# Fitting an antibody Fv to a bacterial transcriptional activator domain

How does an antibody grip a surface where acidic, basic and nonpolar side chains lie close together? Covering the nonpolar patches risks stripping water from neighboring charges, which then need partners. This is the problem posed by a site of helices and loops on a bacterial transcriptional activator domain-containing protein from Mesorhizobium. All structures and binding outcomes here are computed, and none is measured.

Target: MDLAQRHDGLAGSLRGAESKLDMTKWPAPVVRMLLGDLTPEATLVAADDPDPAKKTGQACEVNFFTAELNRLQKHDDEALRLYRVALRDCPRTFVEYRAAGAALRALGVSP

Starting Fv: VH: QVQLQQSGAELVRPGTSVKVSCKASGYTFTSSSTEWIKQRPGQGLEWIGVILSLYDYTNYNEKFRVKATLTADKSSSTAYMQLSSLTSDDSAVYFCARGGAAYWGQGTLVTVSA VL: DIVMTQAAPSVPVTPGESVSISCRSSKSLVSKNGDIQLFWFLQRPGQSPQVLIYRLSNRFSGVPDRFSGSGSGTAFTLRISRVEAEDVGVYYCMQRLEPPKTFGSGTRLEIK

The two are predicted to dock like this:
């Protein structure tokens, strides 16, 4: 699934994300996590891959969307921590990198 | 370059405990899981479990749930496996591996001798 | 637990020829994502295992194209064409579909 489609599906929130995603492909584990069907820990383990670029991108996505989940659940300290992990580890070309920076600013924290 | 460097060989007595270390370098330790694998001569490879230090998360093969305890030190990028109540069946080479299984430590020989 | 079976404990091969190593699983390894969660490793004498093939048929970086993986949901084959002396070692299949991760018993490749 491309990042734009996944971004749009996640903007539709936990309440409605399933209808727009191909559940047979990555990032289905992230969608399952957001629906509560998979823990963040298990999802990040599922992001493991021998291919370093795939591992890096998948881990980036998991960490960013776990931060989003924590923010929605009002766990702001954990959300902050995970947005900083995403800024550290996401490729600079990923939407999640930019979105993590914006989320930190919205929480009143400088990068 | 990704590297996992394990502690040296251990010769220990039955009934004691041993702790094996696995120091990671060349990647972000906290965002990658570390797995542990046992190899006895002639008995192949057995998965012990996984630790993910970002969440202090562990998941064990039930066979090893009492035998092994996995911990990690984020500041030193080091994973640990402690084996308790050692018997001769615990004599083996123990490997750590980065999640995804592309990168393995060199192995640590543990010999339990009466 | 998913049982991984490698029926042949060893396979002899003449250098330059091809060999196939078989592995079976007690349960389909097709994940909900459509990937087949089957891995192949080589352990050369005195060394750690090294990944050759991941998710059925993907060669890890640096693995020669004479190594290929194939199979269906429960039956898998590693093929090595033009076998070379450095291919000597024990080959393991492994499943990553469900914890605990489980390995086959290994198949030793012997040059002769």
């Amino acid at each position: 699934m491309d990042l734009a489609q996944r971004h749009d599906g996640l903007a539709g929130s936990l309440r409605g994300a399933e209808s727009k995603l191909d559940m047979t492909k990555w990032p289905a584990p992230v969608v399952r996590m957001l629906l509560g069907d998979l823990t963040p820990e298990a999802t990040l383990v599922a992001a493991d891959d021998p291919d370093p670029a795939k591992k890096t991108g998948q881990a980036c996505e998991v960490n960013f969307f776990t931060a989003e989940l924590n923010r929605l659940q009002k766990h702001d300290d954990e959300a902050l921590r995970l947005y900083r992990v995403a800024l550290r580890d996401c490729p600079r070309t990923f939407v999640e990198y930019r979105a993590a920076g914006a989320a930190l600013r919205a929480l009143g924290v400088s990068p | 370059q990704v590297q996992l460097q394990q502690s040296g060989a251990e010769l220990v007595r039955p009934g004691t405990s041993v702790k094996v270390s696995c120091k990671a370098s060349g990647y972000t330790f906290t965002s990658s899981s570390t797995e542990w694998i046992k190899q006895r001569p002639g008995q192949g490879l057995e998965w012990i479990g996984v630790i993910l230090s970002l969440y202090d998360y562990t998941n064990y093969n039930e066979k090893f749930r009492v035998k092994a305890t996995l911990t990690a030190d984020k500041s030193s990028s080091t994973a640990y496996m402690q084996l308790s109540s050692l018997t001769s069946d615990d004599s083996a080479v123990y490997f750590c591996a980065r999640g995804g299984a592309a990168y393995w430590g060199q192995g640590t020989l543990v010999t339990v001798s009466a | 637990d998913i049982v991984m079976t490698q029926a042949a404990p060893s396979v002899p091969v003449t250098p330059g020829e091809s060999v196939s190593i078989s592995c079976r699983s007690s349960k389909s390894l097709v994940s909900k994502n459509g990937d087949i969660q089957l891995f192949w490793f080589l352990q050369r004498p005195g060394q750690s295992p090294q990944v050759l093939i991941y998710r059925l048929s993907n060669r890890f970086s640096g693995v020669p194209d004479r190594f290929s993986g194939s199979g269906s949901g429960t039956a898998f084959t590693l093929r090595i064409s033009r076998v070379e002396a450095e291919d000597v070692g024990v080959y393991y299949c492994m499943q990553r579909l469900e914890p605990p991760k489980t390995f086959g018993s290994g198949t030793r490749l012997e040059i002769k």

Numbering is sequential along each chain. Antibody residues carry VH or VL, and unprefixed residues belong to the target. Each design mutates the running best, initially the starting Fv, and is compared with it.

## Design 1

VH Gly99→Phe is computed to be unfavorable. The glycine, in CDR-H3, only grazes Asp48. The variant has no reliable pose, so contacts cannot explain the result, and the starting Fv stays.

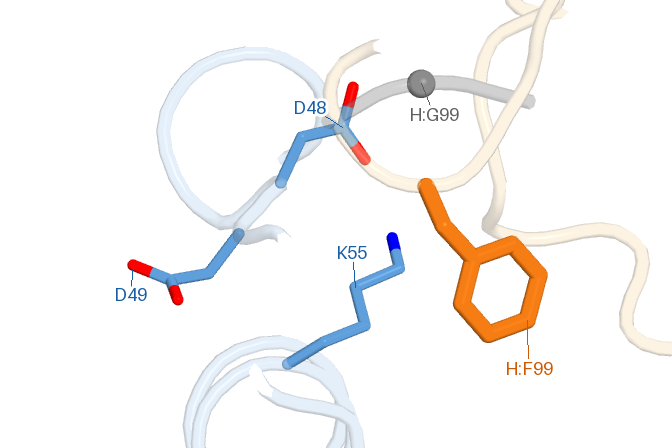
VH Gly99→Phe is overlaid on the earlier pose near Asp48, Asp49 and Lys55, with the old side chain gray, the new orange and target residues blue. Here and below, any dashes link polar atoms that lie close in one sampled model; the text follows the consensus of the predictions, so the two can differ.

## Design 2

VH Ser31→Ile, VH Ser32→Asn and VH Arg98→Trp together come out far behind in the prediction. In CDR-H1, VH Ser31 hydrogen-bonds to Arg88 and Asp89, with a backbone hydrogen bond to Lys55. The other residues only brush Lys55. Losing the VH Ser31 hydroxyl may matter, but the pose is uncertain and no mutation is isolated.

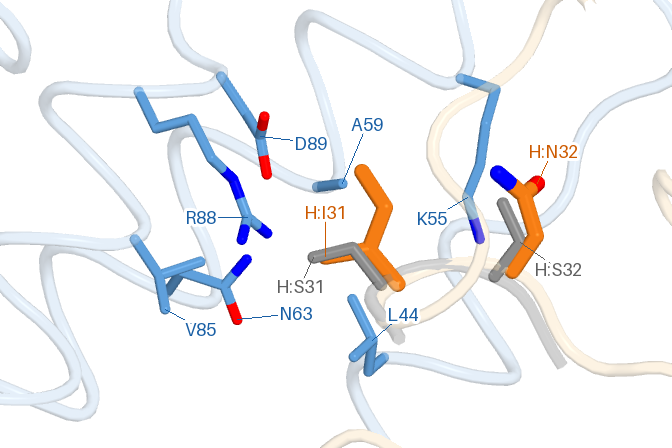
VH Ser31→Ile and VH Ser32→Asn are shown with Lys55, Asn63, Arg88 and Asp89.

## Design 3

VH Ser31→Phe alone underperforms heavily in silico. No dependable pose emerges. Like isoleucine, phenylalanine adds bulk and lacks a hydroxyl, which suggests that the spot beside Arg88 and Asp89 suits a small polar side chain.

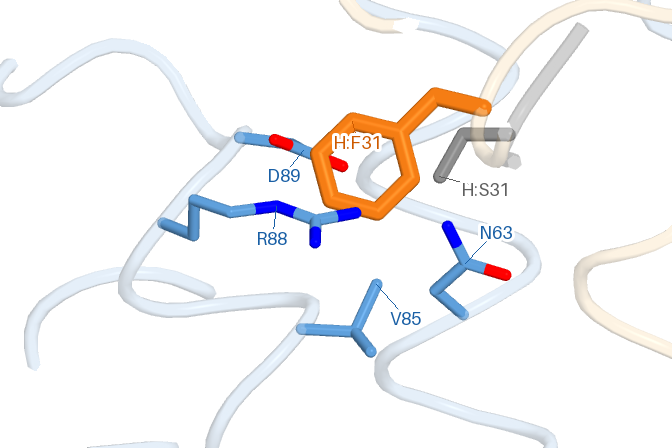
VH Ser31→Phe is overlaid on the earlier pose near Asn63, Arg88 and Asp89.

## Design 4

VH Thr30→Asn, VH Tyr103→Leu and VL Arg55→Val are computed to be strongly unfavorable. Beforehand, VH Thr30 hydrogen-bonds to Arg88, VH Tyr103 skims Pro52, and VL Arg55 forms a salt bridge with Asp49. Valine cannot pair with that acid, a plausible cost, though the unresolved pose leaves the cause open.

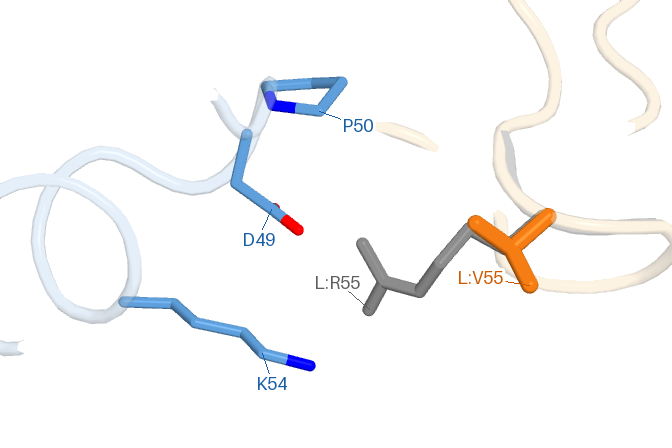
VL Arg55→Val is overlaid on the earlier pose near Asp49, Pro50 and Lys54.

## Design 5

VH Gly99→Lys with VL Phe60→Ile comes out far behind in the prediction. VL Phe60, in CDR-L2, rests against Pro50, and aromatic faces are good partners for proline rings. Losing that ring or bringing a positive charge toward Lys55 could hurt, but no trustworthy pose distinguishes these possibilities.

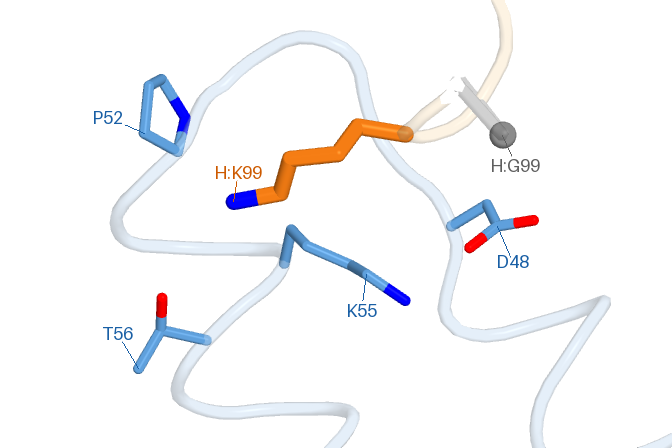
VH Gly99→Lys is overlaid on the earlier pose near Asp48, Pro52 and Lys55.

## Design 6

VH Ser32→Asp underperforms by a wide margin in silico. The serine lightly touches Lys55, which might seem to invite an acid. However, Asp48 is also nearby and could repel it. This remains an inference because the variant's placement is uncertain.

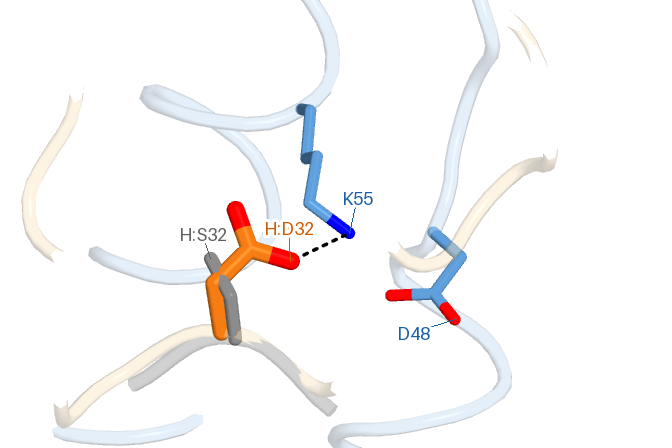
VH Ser32→Asp is shown with Asp48 and Lys55.

## Design 7

VL Phe60→Trp is computed to be unfavorable. The side chain stays aromatic, yet the pose becomes unreliable, perhaps because the fit against Pro50 depends on phenylalanine's particular shape. The starting Fv remains the running best.

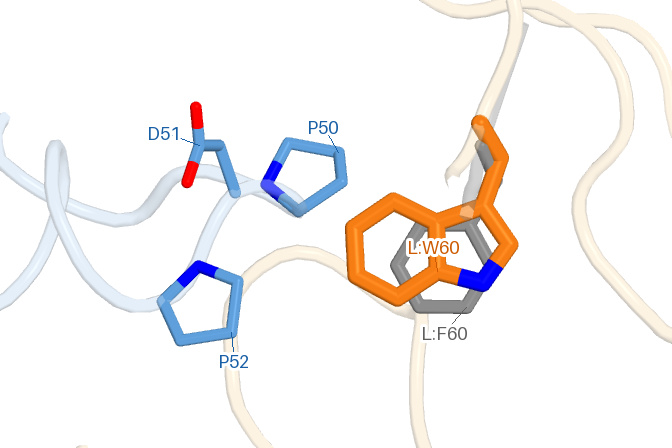
VL Phe60→Trp is overlaid on the earlier pose near Pro50, Asp51 and Pro52.

## Design 8

VH Gly99→Phe, VH Gly100→Ala and VL Asn33→Asp come out ahead in the prediction and become the running best. Both glycines made only glancing contact. Now VH Phe99 lies against Pro52 and Lys55, while VH Ala100 fits along Asp48, Asp49 and Pro50, with a backbone hydrogen bond to Asp48.

In CDR-L1, VL Asp33 keeps the asparagine's packing on Thr24 and Lys25, loses Pro29 and adds a backbone hydrogen bond with Thr24. VH Ser31 trades its Arg88 bond for one to Asn63 and gains contact with Leu44. Since VH Gly99→Phe alone is unfavorable, any benefit from it apparently depends on its companions.

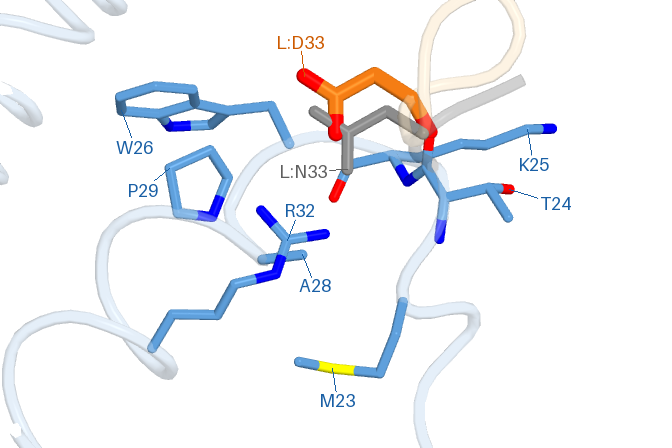
VL Asn33→Asp is shown with Thr24, Lys25, Pro29 and Arg32.

## Design 9

VL Arg55→Gly underperforms in silico and is not kept. The arginine pairs with Asp49 and lies against the like-charged Lys54, whereas glycine makes no lasting contact. The salt bridge and packing seem to outweigh the repulsion, although contacts also shift elsewhere.

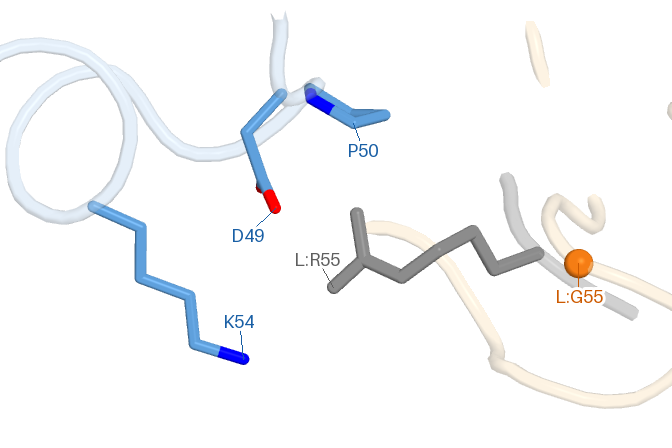
VL Arg55→Gly is shown with Asp49, Pro50 and Lys54.

## Design 10

VH Leu54→Arg with VH Tyr57→Phe is computed to be strongly unfavorable. In CDR-H2, the backbone of VH Leu54 hydrogen-bonds to Arg81, and VH Tyr57 covers Glu41 and Val45. A long, positive side chain may fit poorly beside Arg81, but the pose is unreliable and the mutations cannot be separated.

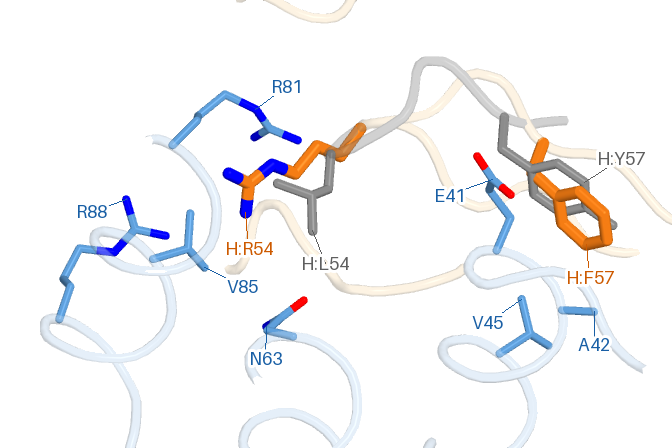
VH Leu54→Arg and VH Tyr57→Phe are shown with Glu41, Val45, Arg81 and Arg88.

## Design 11

VH Ser33→Pro with VH Ala101→Leu outperforms the running best by a wide margin in silico and replaces it. The serine's hydrogen bond to Asp48 gives way to proline packing against Val45 and Asp48. Proline may also stiffen CDR-H1.

Neither alanine nor leucine at VH 101 contacts the target steadily, so any contribution there is probably indirect. Elsewhere, VH Tyr103 gains Pro52, VL Asp33 moves from Lys25 to Pro29, and VH Leu52 and VH Tyr57 release Val45. The credit belongs to the pair.

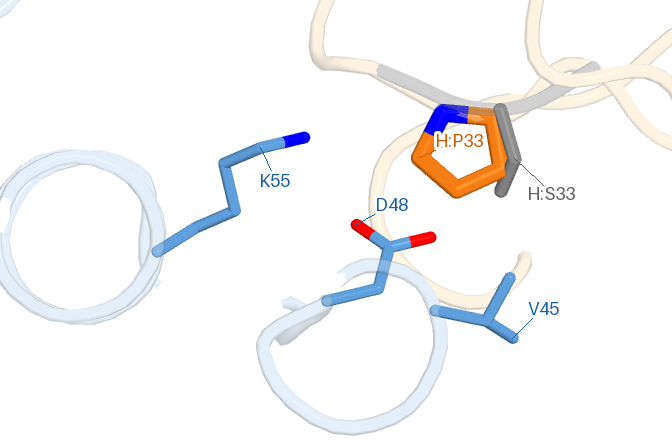
VH Ser33→Pro is shown with Val45, Asp48 and Lys55.

## Design 12

VH Ser32→Thr, VH Glu35→Met and VH Tyr103→Thr come out behind in the prediction. VH Thr32 preserves the hydrogen bond that the serine now makes to Lys55 and adds packing, while VH Met35 removes a negative charge near Asp48. Both look reasonable, so the lost contact between VH Tyr103 and Pro52 is a plausible, unproven cause.

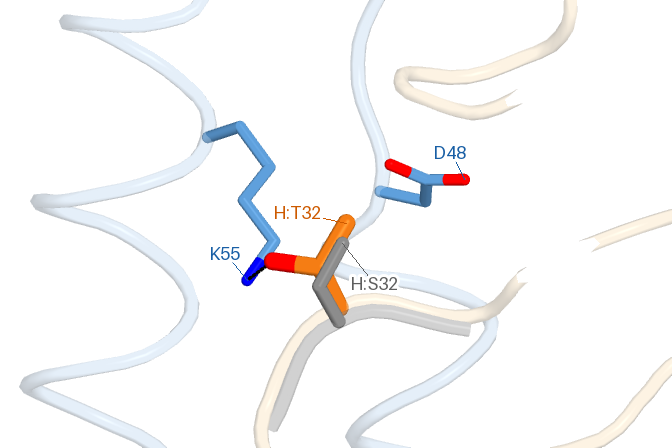
VH Ser32→Thr is shown with Asp48 and Lys55.

## Design 13

VH Tyr55→Asp underperforms heavily in silico. The tyrosine lies across Pro40 and Glu41. Aspartate gives up Pro40 and sets a negative charge against Glu41, and the VH Leu54 backbone bond to Arg81 disappears. Lost ring packing and repulsion may both contribute.

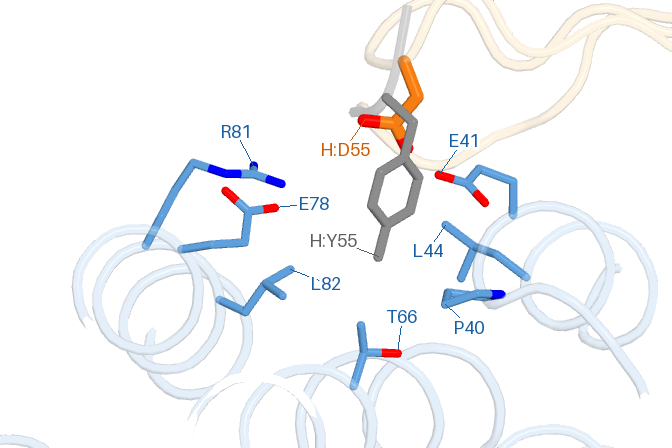
VH Tyr55→Asp is shown with Pro40, Glu41 and Arg81.

## Design 14

VH Phe29→Ser, VH Leu54→Phe and VL Arg55→His are computed to be unfavorable. VH Ser29 gains a hydrogen bond to Asp89 where phenylalanine had no steady contact. VH Phe54 lies against Arg81 and Val85 but loses the leucine's Arg81 backbone bond and Leu82 packing. VL His55 only grazes Asp49, and VH Tyr55 leaves Pro40. These losses appear to outweigh the gains.

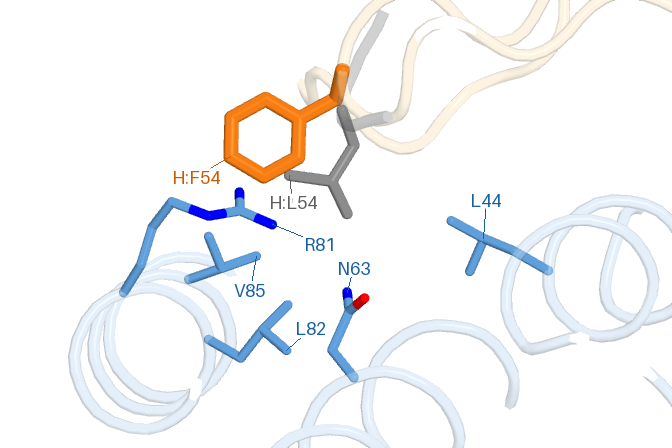
VH Leu54→Phe is shown with Arg81, Leu82 and Val85.

## Design 15

VH Tyr55→Asn comes out far behind in the prediction. Asparagine hydrogen-bonds to Glu41, but the ring's packing on Pro40 and Glu41 is gone, as are the VH Ser31–Asn63, VH Ser32–Lys55 and VH Leu54–Arg81 bonds. Because a neutral replacement also fares badly, the missing ring probably explains more than charge does.

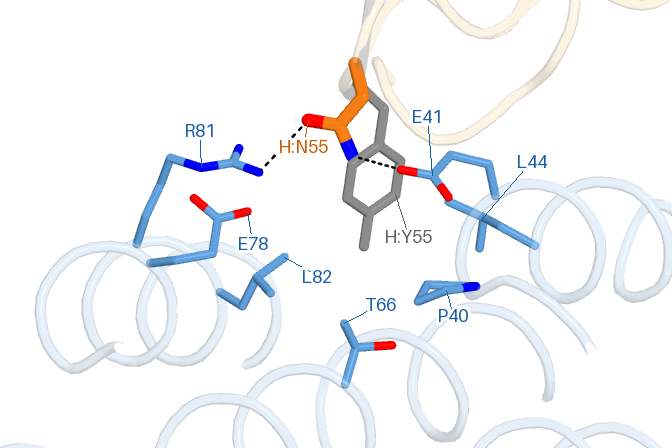
VH Tyr55→Asn is shown with Pro40, Glu41 and Arg81.

## Design 16

VH Leu54→Tyr is computed to be strongly unfavorable. Tyrosine hydrogen-bonds to Arg81 and lies against it and Val85, but the original backbone bond and Leu82 contact are lost. As with phenylalanine, VH Tyr55 leaves Pro40, suggesting that larger side chains displace CDR-H2. Design 11 remains the running best.

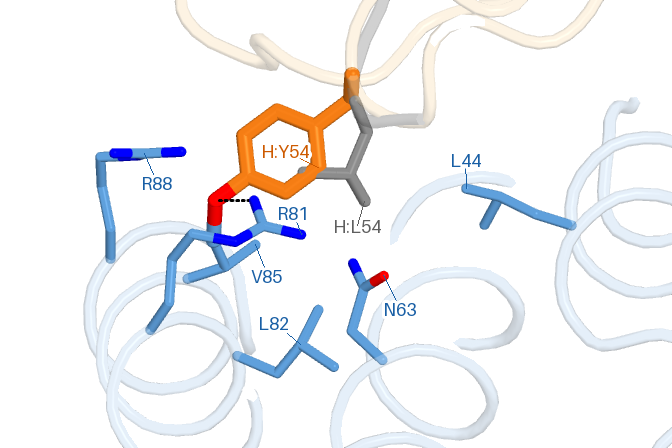
VH Leu54→Tyr is shown with Arg81, Leu82 and Val85.

## Design 17

VH Thr28→Ala outperforms the running best in silico and is kept. The threonine hydrogen-bonds to Asp89 in the starting Fv but has no steady contact by this stage. Alanine only brushes Asp89, so the contacts do not explain the gain.

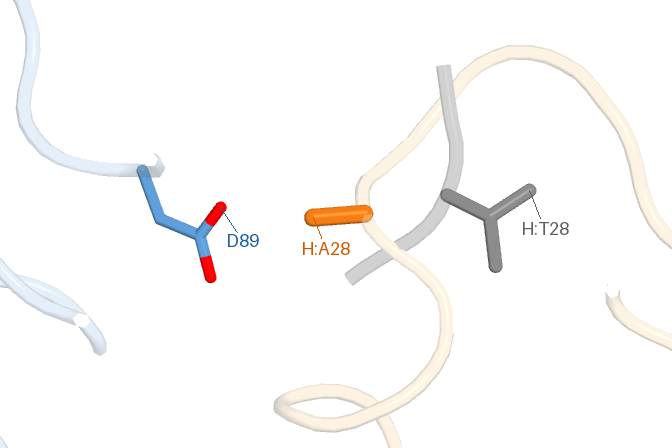
VH Thr28→Ala is shown with Asp89.

## What this target wants from a binder

Design 17 is the overall best and comes out far ahead of the start in the prediction, with a confidently modelled interface. It carries VH Thr28→Ala, VH Ser33→Pro, VH Gly99→Phe, VH Gly100→Ala, VH Ala101→Leu and VL Asn33→Asp.

Final Fv: VH: QVQLQQSGAELVRPGTSVKVSCKASGYAFTSSPTEWIKQRPGQGLEWIGVILSLYDYTNYNEKFRVKATLTADKSSSTAYMQLSSLTSDDSAVYFCARFALAYWGQGTLVTVSA VL: DIVMTQAAPSVPVTPGESVSISCRSSKSLVSKDGDIQLFWFLQRPGQSPQVLIYRLSNRFSGVPDRFSGSGSGTAFTLRISRVEAEDVGVYYCMQRLEPPKTFGSGTRLEIK

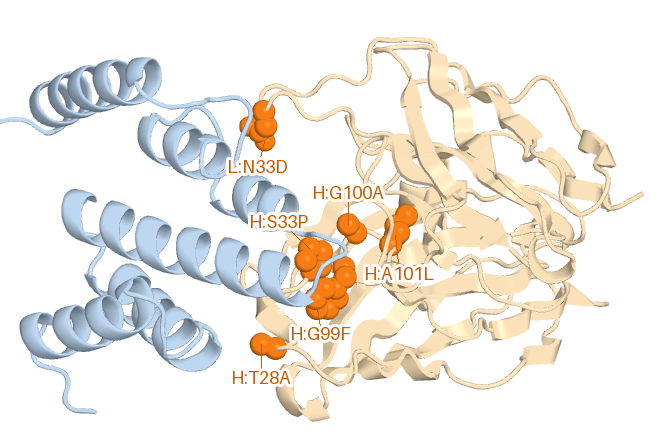
The final complex shows the target in pale blue, the Fv in pale orange and side chains that differ from the start as orange spheres.

The predictions favor aromatic rings over the target's prolines: VH Tyr55 on Pro40, VL Tyr54 and VL Phe60 on Pro50, and VH Phe99 and VH Tyr103 on Pro52. Compact residues fit around Asp48, namely VH Pro33 and VH Ala100. These and VH Phe99 are supported only in combination with other mutations.

Small hydroxyl side chains suit the polar patch, with VH Thr30 meeting Arg88, VH Ser31 meeting Asn63 and Asp89, and VH Ser32 meeting Lys55. VL Arg55 supplies a positive partner for Asp49, and VL Asp33 ends in a salt bridge with Arg32. Leucine at VH 54 preserves the backbone bond to Arg81.

The predictions argue against bulk at VH 31 or VH 54, an acid at VH 32, tryptophan at VL 60 and removal of the VL Arg55 charge. They also disfavor small polar replacements for VH Tyr55, even one that makes a new hydrogen bond.